A lysine at the end of a helix marks this site on a helix-turn-helix transcriptional regulator from Sphingomonadaceae. Its long side chain offers hydrocarbon for packing as well as a charged tip. The binder is a nanobody, numbered sequentially along its chain. Structures and binding effects alike are computed here, and however reasonable they seem, none has been measured.

Target sequence: MNKVADFDKNAIFAEEALVVDVQIFLNTLMHEKGVSRSDLAKAMGVSRARISQLFSDECTNLTVRLFARAAYALGEKVELDCDHFRLVRERSLSKAMGKAENVWPLWKHVEEEGDKELDVYHDKLLVFLGCEEMEVAA

Starting nanobody: QVQLVESGGGLVRTGGSLRLSCAASGSNFGLAIFKWYRQAPGLQREWIATINVGGRVDYASSVEGRFTGSRENEETVYLYLNNLEPEDTAVYYCEVTILYLHETYWGQGTQVTVSS

Predicted complex (target, then binder):
């Protein structure tokens, strides 16, 4: 009944749920690509024991850096998303084109280099947030 | 530098068979996925098969049962083309993706021509 205590319980549940989701995410990639835990350890330059800890029910030290490195070794660059950004993207798409076929993922780097990459990334963020409609005029 | 060389294409009669090879060099391919594609004149490039890191092969429905992919080692994959028909005439391409480097390379292709 204490609002602070309710927050803490719900936050802990969200923390544990995300850890499990990350473990499932990595296991699914490994299965689909045919990568064993030994393969992953070798690619990451870590021990088999370190990989076993990553997938343990008692995983207490899953860091963003470790997750990113594991996904990268599997050929994937992970992206952040949440309900808020998904909703904003849907609103911007509906306003700008109504039938746009491509929505650039939030935080995704453009494959171009240098100053062009930064400019395009910044423009896509503005479109995502609904600040710039000129880029979607097809 | 990575090189990817296809071979084994040629002219065969309807009902014939060929073995295509794809040999990769210039990197470590222990965590690499190979794919076979083909492109007939005037058509878009068509995915045919994926040979994953562990050697499991997934096939497009258009070739399943007639084509067989295999992985001899980390650097070499094959595509066995059986019961060939004129519609299988195309340039066949090998693609390799080195997972941990995020690099994808293509071969130059090998021509397969199936005569009536």
């Amino acid at each position: 009944m204490n609002k602070v205590a309710d927050f803490d319980k719900n936050a802990i549940f969200a923390e544990e749920a995300l850890v499990v989701d990350v473990q499932i995410f990595l296991n699914t990639l490994m299965h689909e690509k045919g990568v064993s835990r030994s393969d992953l350890a070798k690619a990451m330059g870590v021990s088999r024991a370190r990989i076993s800890q990553l997938f343990s029910d008692e995983c207490t030290n899953l860091t963003v850096r470790l997750f990113a490195r594991a996904a990268y070794a599997l050929g994937e660059k992970v992206e952040l998303d949440c309900d808020h950004f998904r909703l904003v993207r849907e609103r911007s798409l509906s306003k700008a084109m109504g039938k746009a076929e491509n929505v650039w993922p939030l935080w995704k780097h453009v494959e171009e280099e240098g100053d062009k990459e930064l400019d395009v990334y910044h423009d896509k963020l503005l479109v995502f947030l609904g600040c710039e409609e000129m880029e979607v005029a097809a | 530098q990575v090189q990817l060389v296809e071979s084994g294409g040629g002219l065969v009669r309807t009902g014939g068979s060929l073995r295509l090879s794809c040999a990769a060099s210039g990197s470590n391919f222990g965590l690499a996925i190979f794919k076979w594609y083909r492109q007939a004149p005037g058509l878009q490039r068509e995915w045919i098969a994926t040979i994953n890191v562990g050697g499991r092969v997934d096939y497009a429905s258009s070739v399943e049962g007639r084509f067989t992919g295999s992985r001899e080692n980390e650097e070499t994959v094959y595509l066995y083309l059986n019961n060939l028909e004129p519609e299988d005439t195309a340039v066949y391409y090998c693609e390799v993706t080195i997972l941990y480097l995020h690099e994808t390379y293509w071969g130059q292709g090998t021509q397969v021509t199936v005569s009536s």

That lysine, the target's Lys33, lies against the binder's Ile33 in CDR1, Asn52 and Val53 in CDR2, and Leu99 in CDR3. Elsewhere, CDR1 reaches the helix bearing target Asp39 and Ala43, and CDR3 follows the target from Tyr72 to Lys77. The starting design is the current lead until a variant surpasses it.

The first variant, H102Y, is predicted to diminish binding. In CDR3, His102 hydrogen-bonds to the backbone of target Tyr72 and rests against Tyr72, Gly75, Glu76 and Lys77. With tyrosine, no reliable pose emerges, so its contacts cannot be read.

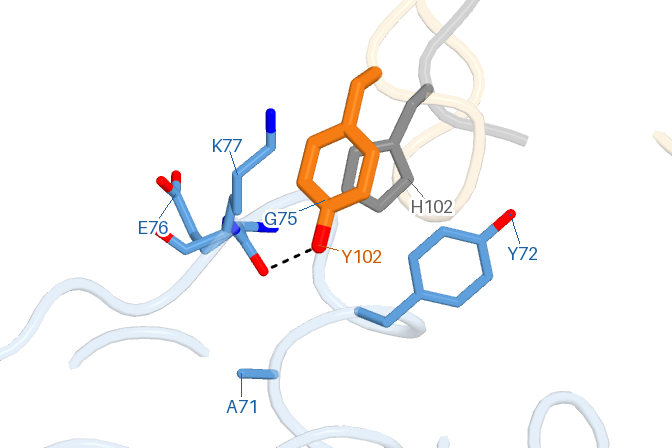
H102Y near target Tyr72, Gly75, Glu76 and Lys77, with the old side chain gray, the new one orange and target residues blue. Dashes in these pictures mark polar contacts in a single prediction; some don't hold up in repeat predictions, and the text doesn't count them.

With L31F in CDR1, computed binding goes down. Leu31 fits against target Val35, Asp39 and Ala43, whereas the phenylalanine variant cannot be placed with confidence. A broad, rigid ring may suit this spot less well than an aliphatic chain.

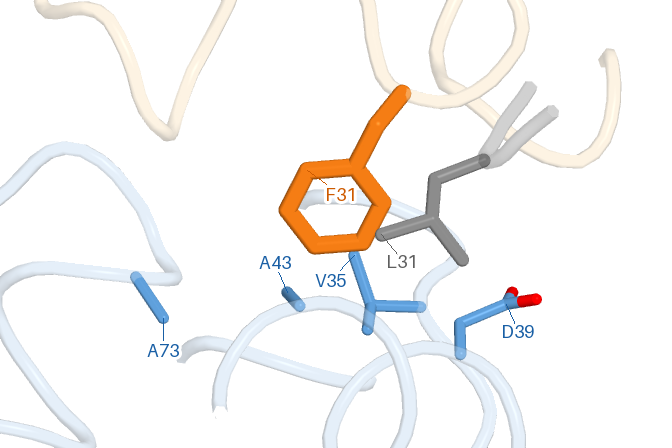
L31F beside target Val35, Asp39, Ala43 and Ala73.

H102I is predicted to diminish binding, and its pose is uncertain. Isoleucine has no side-chain group that could reproduce histidine's hydrogen bond to the target's Tyr72 backbone. Together with the tyrosine result, this suggests that neither hydrophobicity nor aromaticity is enough here.

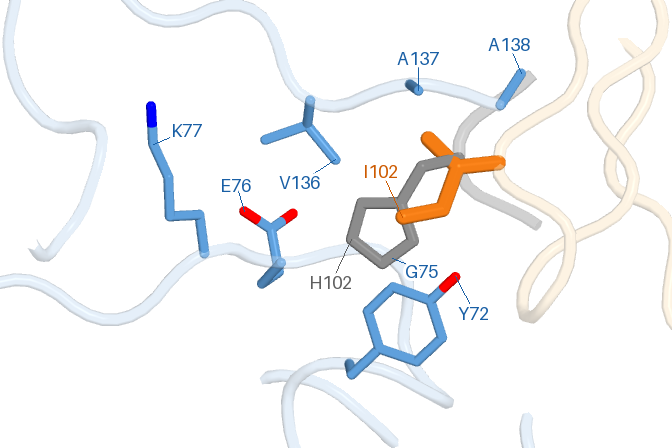
H102I with target Tyr72, Gly75, Glu76 and Lys77.

When V53N, L99R and Y100N are combined, computed binding falls. In the current lead, Val53 makes a backbone hydrogen bond with target Lys33 and touches Gly34 and Val35, Leu99 lies against Lys33, Leu74 and Gly75, and Tyr100 meets Ala73. All become more polar, and no dependable pose remains. Arginine near Lys33 could be repelled, but no single edit can be blamed.

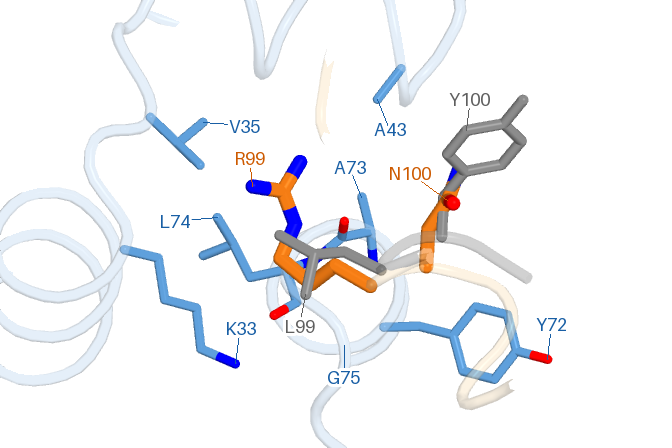
L99R and Y100N, overlaid on the earlier pose, near target Lys33, Ala73, Leu74 and Gly75.

G54Y, in CDR2, is predicted to diminish binding. Gly54 only grazes target Lys33 and Gly34, and adding a large ring leaves the binder without a convincing placement. Glycine may be supplying room or a backbone shape that the loop needs.

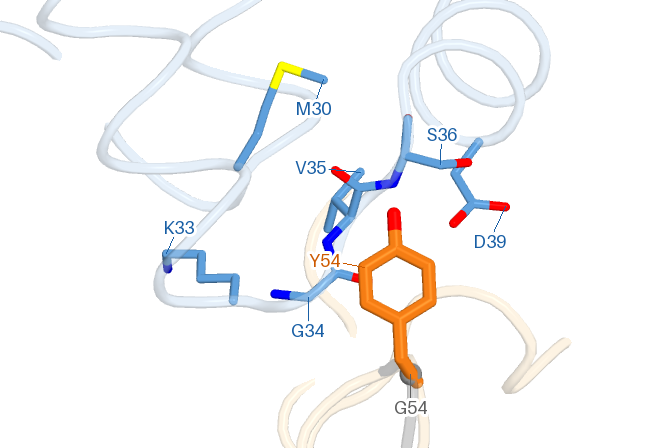
G54Y, overlaid on the earlier pose, beside target Lys33, Gly34 and Val35.

Computed binding also goes down with G54H. The smaller, more polar ring again leaves the pose unresolved, which suggests that the slight contact at Gly54 does not signal a space an aromatic side chain can fill.

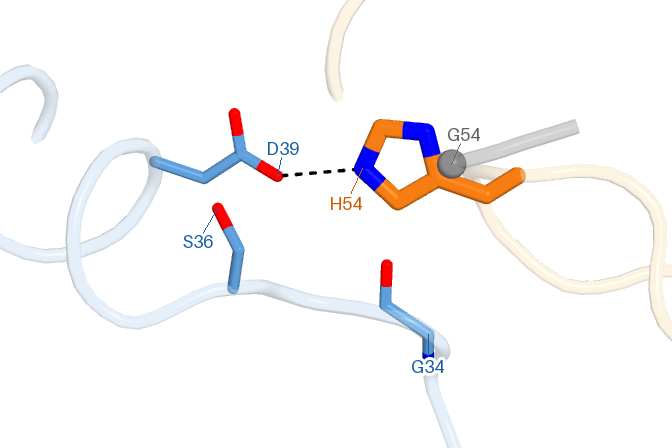
G54H near target Gly34, Ser36 and Asp39.

G30F, in CDR1, is predicted to boost binding. Gly30 has no lasting contact, whereas Phe30 lies against target Asp39, Lys42 and Ala43. The ring probably gains by covering the alanine methyl and the hydrocarbon parts of its charged neighbours. In the binder, Leu31 gives up its contact with Ala43, and Arg56 comes to rest against target Glu32. This variant becomes the current lead.

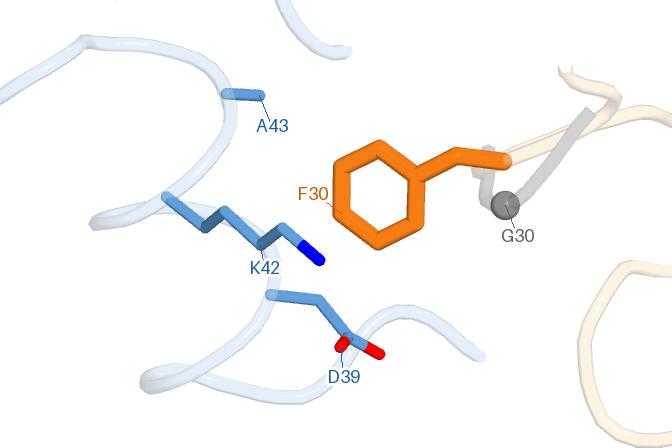
G30F against target Asp39, Lys42 and Ala43.

With L31M added, computed binding goes up. Leu31 now touches only target Val35 and Asp39, while Met31 keeps both and regains Ala43. A flexible, unbranched chain seems able to fit beside Phe30, at a position where a ring fared poorly in the starting design. The edit is carried forward.

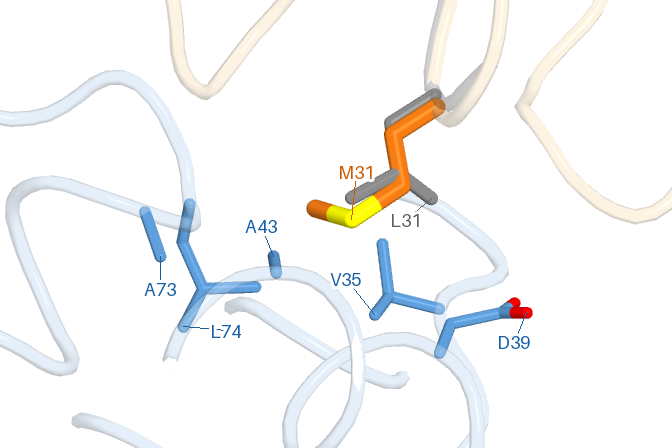
L31M among target Val35, Asp39, Ala43, Ala73 and Leu74.

Together, I33L, Y100N and L101R are predicted to boost binding. The binder's Leu33 loses the contact that isoleucine made with target Lys33, and position 101 stays clear of the target with either residue. By now Tyr100 touches target Ala43 and Ala73 and shares a backbone hydrogen bond with Ala73, and Asn100 preserves all of this. The contacts do not explain the gain, and no edit can claim it alone. All three enter the current lead.

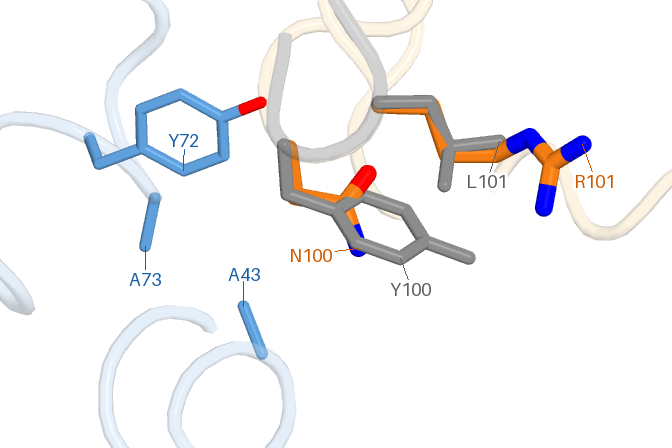
Y100N and L101R, with target Ala43, Tyr72 and Ala73.

Computed binding drops sharply with N52R, V53A and G54E, all in CDR2. Arg52 keeps asparagine's hydrogen bond to the target's Glu32 backbone and extends its packing from Lys33 to Glu32 and Gly34. Glu54 leans on Gly34 and retains the backbone bond that glycine now makes there. Ala53, however, loses valine's backbone bond to Lys33 and its contact with Val35.

The binder's Arg56 also switches its hydrogen bond from the Glu32 backbone to that of His31, Leu99 gains a backbone bond with Gly75, and Asn100 leaves Ala43. The new contacts apparently fail to repay the disturbance to CDR2, though the edits cannot be separated.

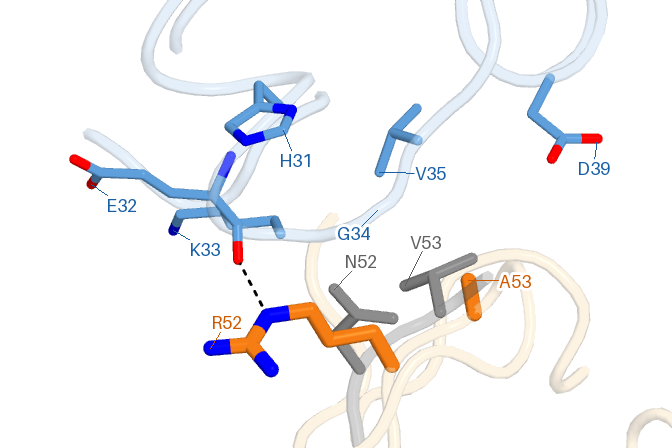
N52R and V53A along target His31, Glu32, Lys33, Gly34 and Val35.

L99E is predicted to diminish binding greatly. Leu99 sits against target Lys33, Leu74 and Gly75, and with glutamate no trustworthy pose is found. Pairing an acid with the lysine might look attractive, but this position probably needs a nonpolar side chain, since burying a carboxylate means stripping away its water.

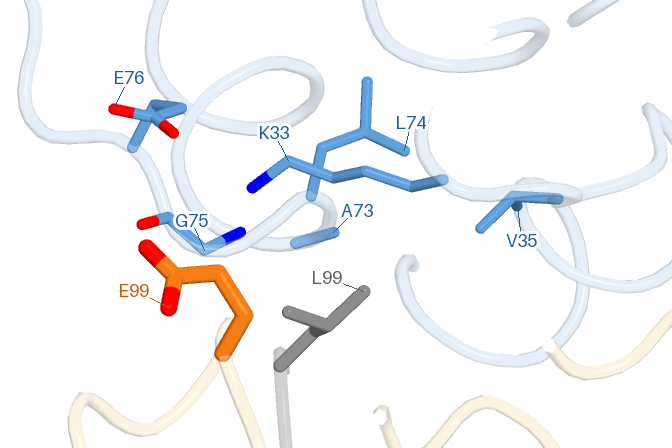
L99E, overlaid on the earlier pose, near target Lys33, Leu74 and Gly75.

When H102Y is tried on the current lead, computed binding goes down steeply. This time the contacts are legible: tyrosine covers the same target residues as histidine, but trades the hydrogen bond to the Tyr72 backbone for one to the Lys77 backbone. Histidine's compact ring appears to put a polar group where neither tyrosine nor isoleucine can.

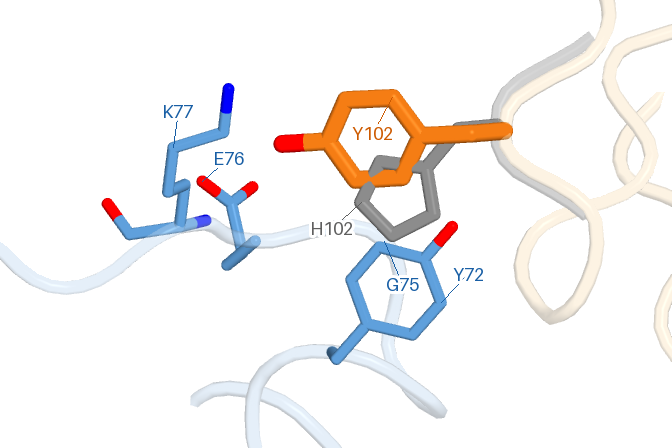
H102Y alongside target Tyr72, Gly75, Glu76 and Lys77.

The combination of G54D, R56K and N100R is predicted to diminish binding. Asp54 keeps the backbone bond to target Gly34 and adds packing there, and Arg100 reproduces asparagine's contacts. The visible loss is at position 56, where arginine forms a salt bridge with target Glu32 and hydrogen-bonds to its backbone, while lysine makes no persistent contact. Charge alone may not replace the forked guanidinium group, although the other edits could contribute.

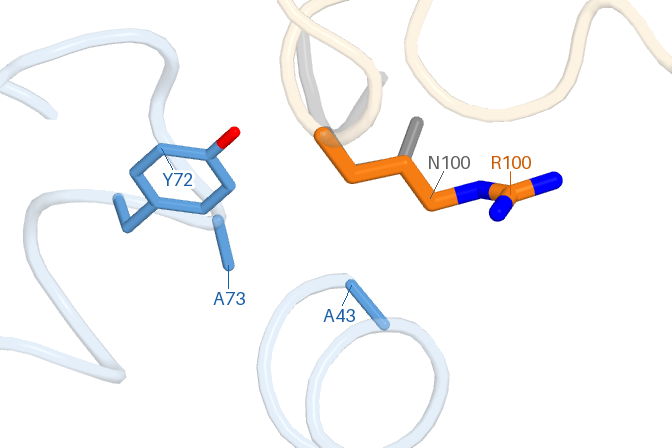
N100R beside target Ala43, Tyr72 and Ala73.

With F30L, G54E and R56L, computed binding falls a long way. Leu30 merely brushes target Asp39 and Lys42, losing the ring's coverage of that helix, and Leu56 abandons Glu32. Glu54 keeps its backbone bond to Gly34 and rests against it. The binder's Val53 gains packing on Lys33 and Gly34, but Asn100 loses its backbone bond to Ala73. Weakening separate anchors at once plausibly explains the size of the fall.

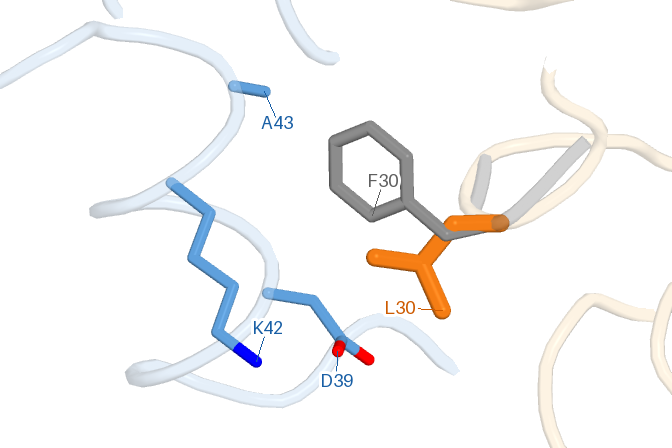
F30L by target Asp39, Lys42 and Ala43.

L99F is predicted to diminish binding. Phenylalanine meets target Lys33, Leu74 and Gly75 just as leucine does, but the surroundings adjust. The binder's Met31 reaches Leu74, Val53 touches Gly34, Arg56 bonds to the His31 backbone, and His102 loses Glu76. The contacts give no clear cause, though the position may select for leucine's shape as well as its nonpolar character.

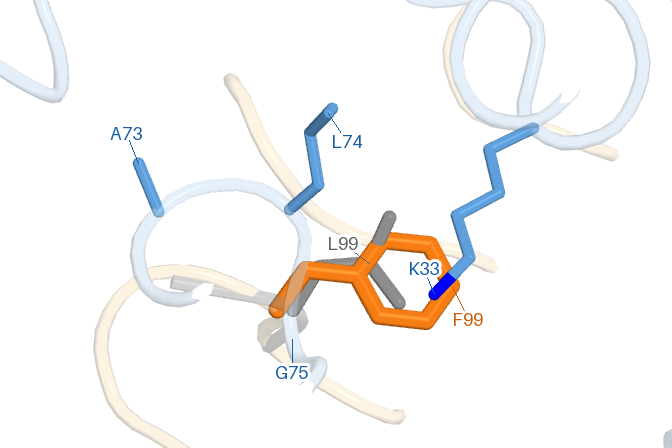
L99F near target Lys33, Ala73, Leu74 and Gly75, with the old binder overlaid on the new pose.

Computed binding goes down heavily with F30Q, R56H and L99Q. These edits replace the ring on the target's Ala43 helix, the arginine paired with Glu32 and the leucine against Leu74, and no credible pose survives. Each could matter, but their shares are unknown.

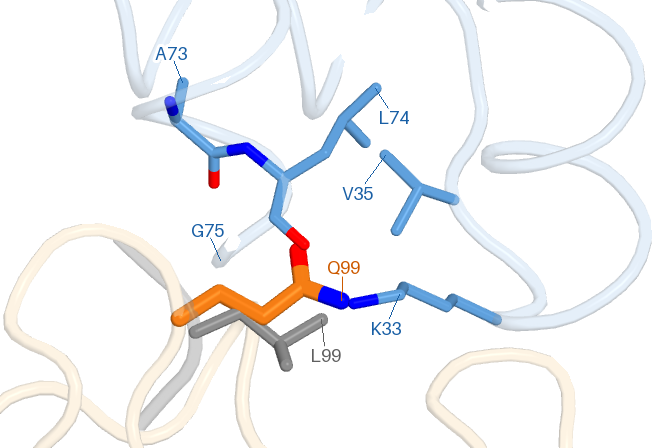
L99Q, overlaid on the earlier pose, near target Lys33, Leu74 and Gly75.

The best design carries G30F, L31M, I33L, Y100N and L101R. It is predicted to bind far better than the starting nanobody, with moderate confidence in the modelled interface.

Final nanobody: QVQLVESGGGLVRTGGSLRLSCAASGSNFFMALFKWYRQAPGLQREWIATINVGGRVDYASSVEGRFTGSRENEETVYLYLNNLEPEDTAVYYCEVTILNRHETYWGQGTQVTVSS

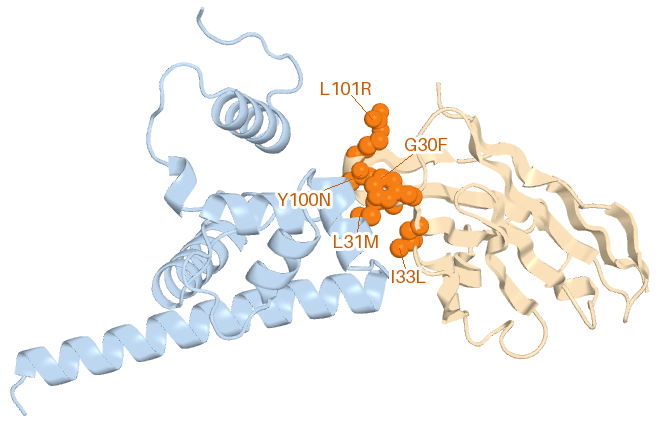
The whole final complex, with the target pale blue, the binder pale orange and side chains that differ from the start as orange spheres.

For this target, the predictions favor an aromatic ring at binder position 30, over target Asp39, Lys42 and Ala43, and a flexible methionine at 31, against Val35 and Ala43. In CDR2 they favor keeping Asn52, Val53 and Gly54, which hydrogen-bond to the target backbone from Glu32 to Gly34. Arg56 also appears valuable for its salt bridge with Glu32, though it was only ever changed alongside other residues. In CDR3 they favor leucine at 99, against target Lys33, Leu74 and Gly75, and histidine at 102, bonded to the Tyr72 backbone. Position 100 seems more tolerant, since its hydrogen bond to Ala73 comes from the backbone.

The predictions disfavor rings at binder positions 31 and 54, an acid or a ring at 99, and tyrosine or isoleucine at 102. They also argue against giving up an established hydrogen bond or salt bridge merely to touch more of the target.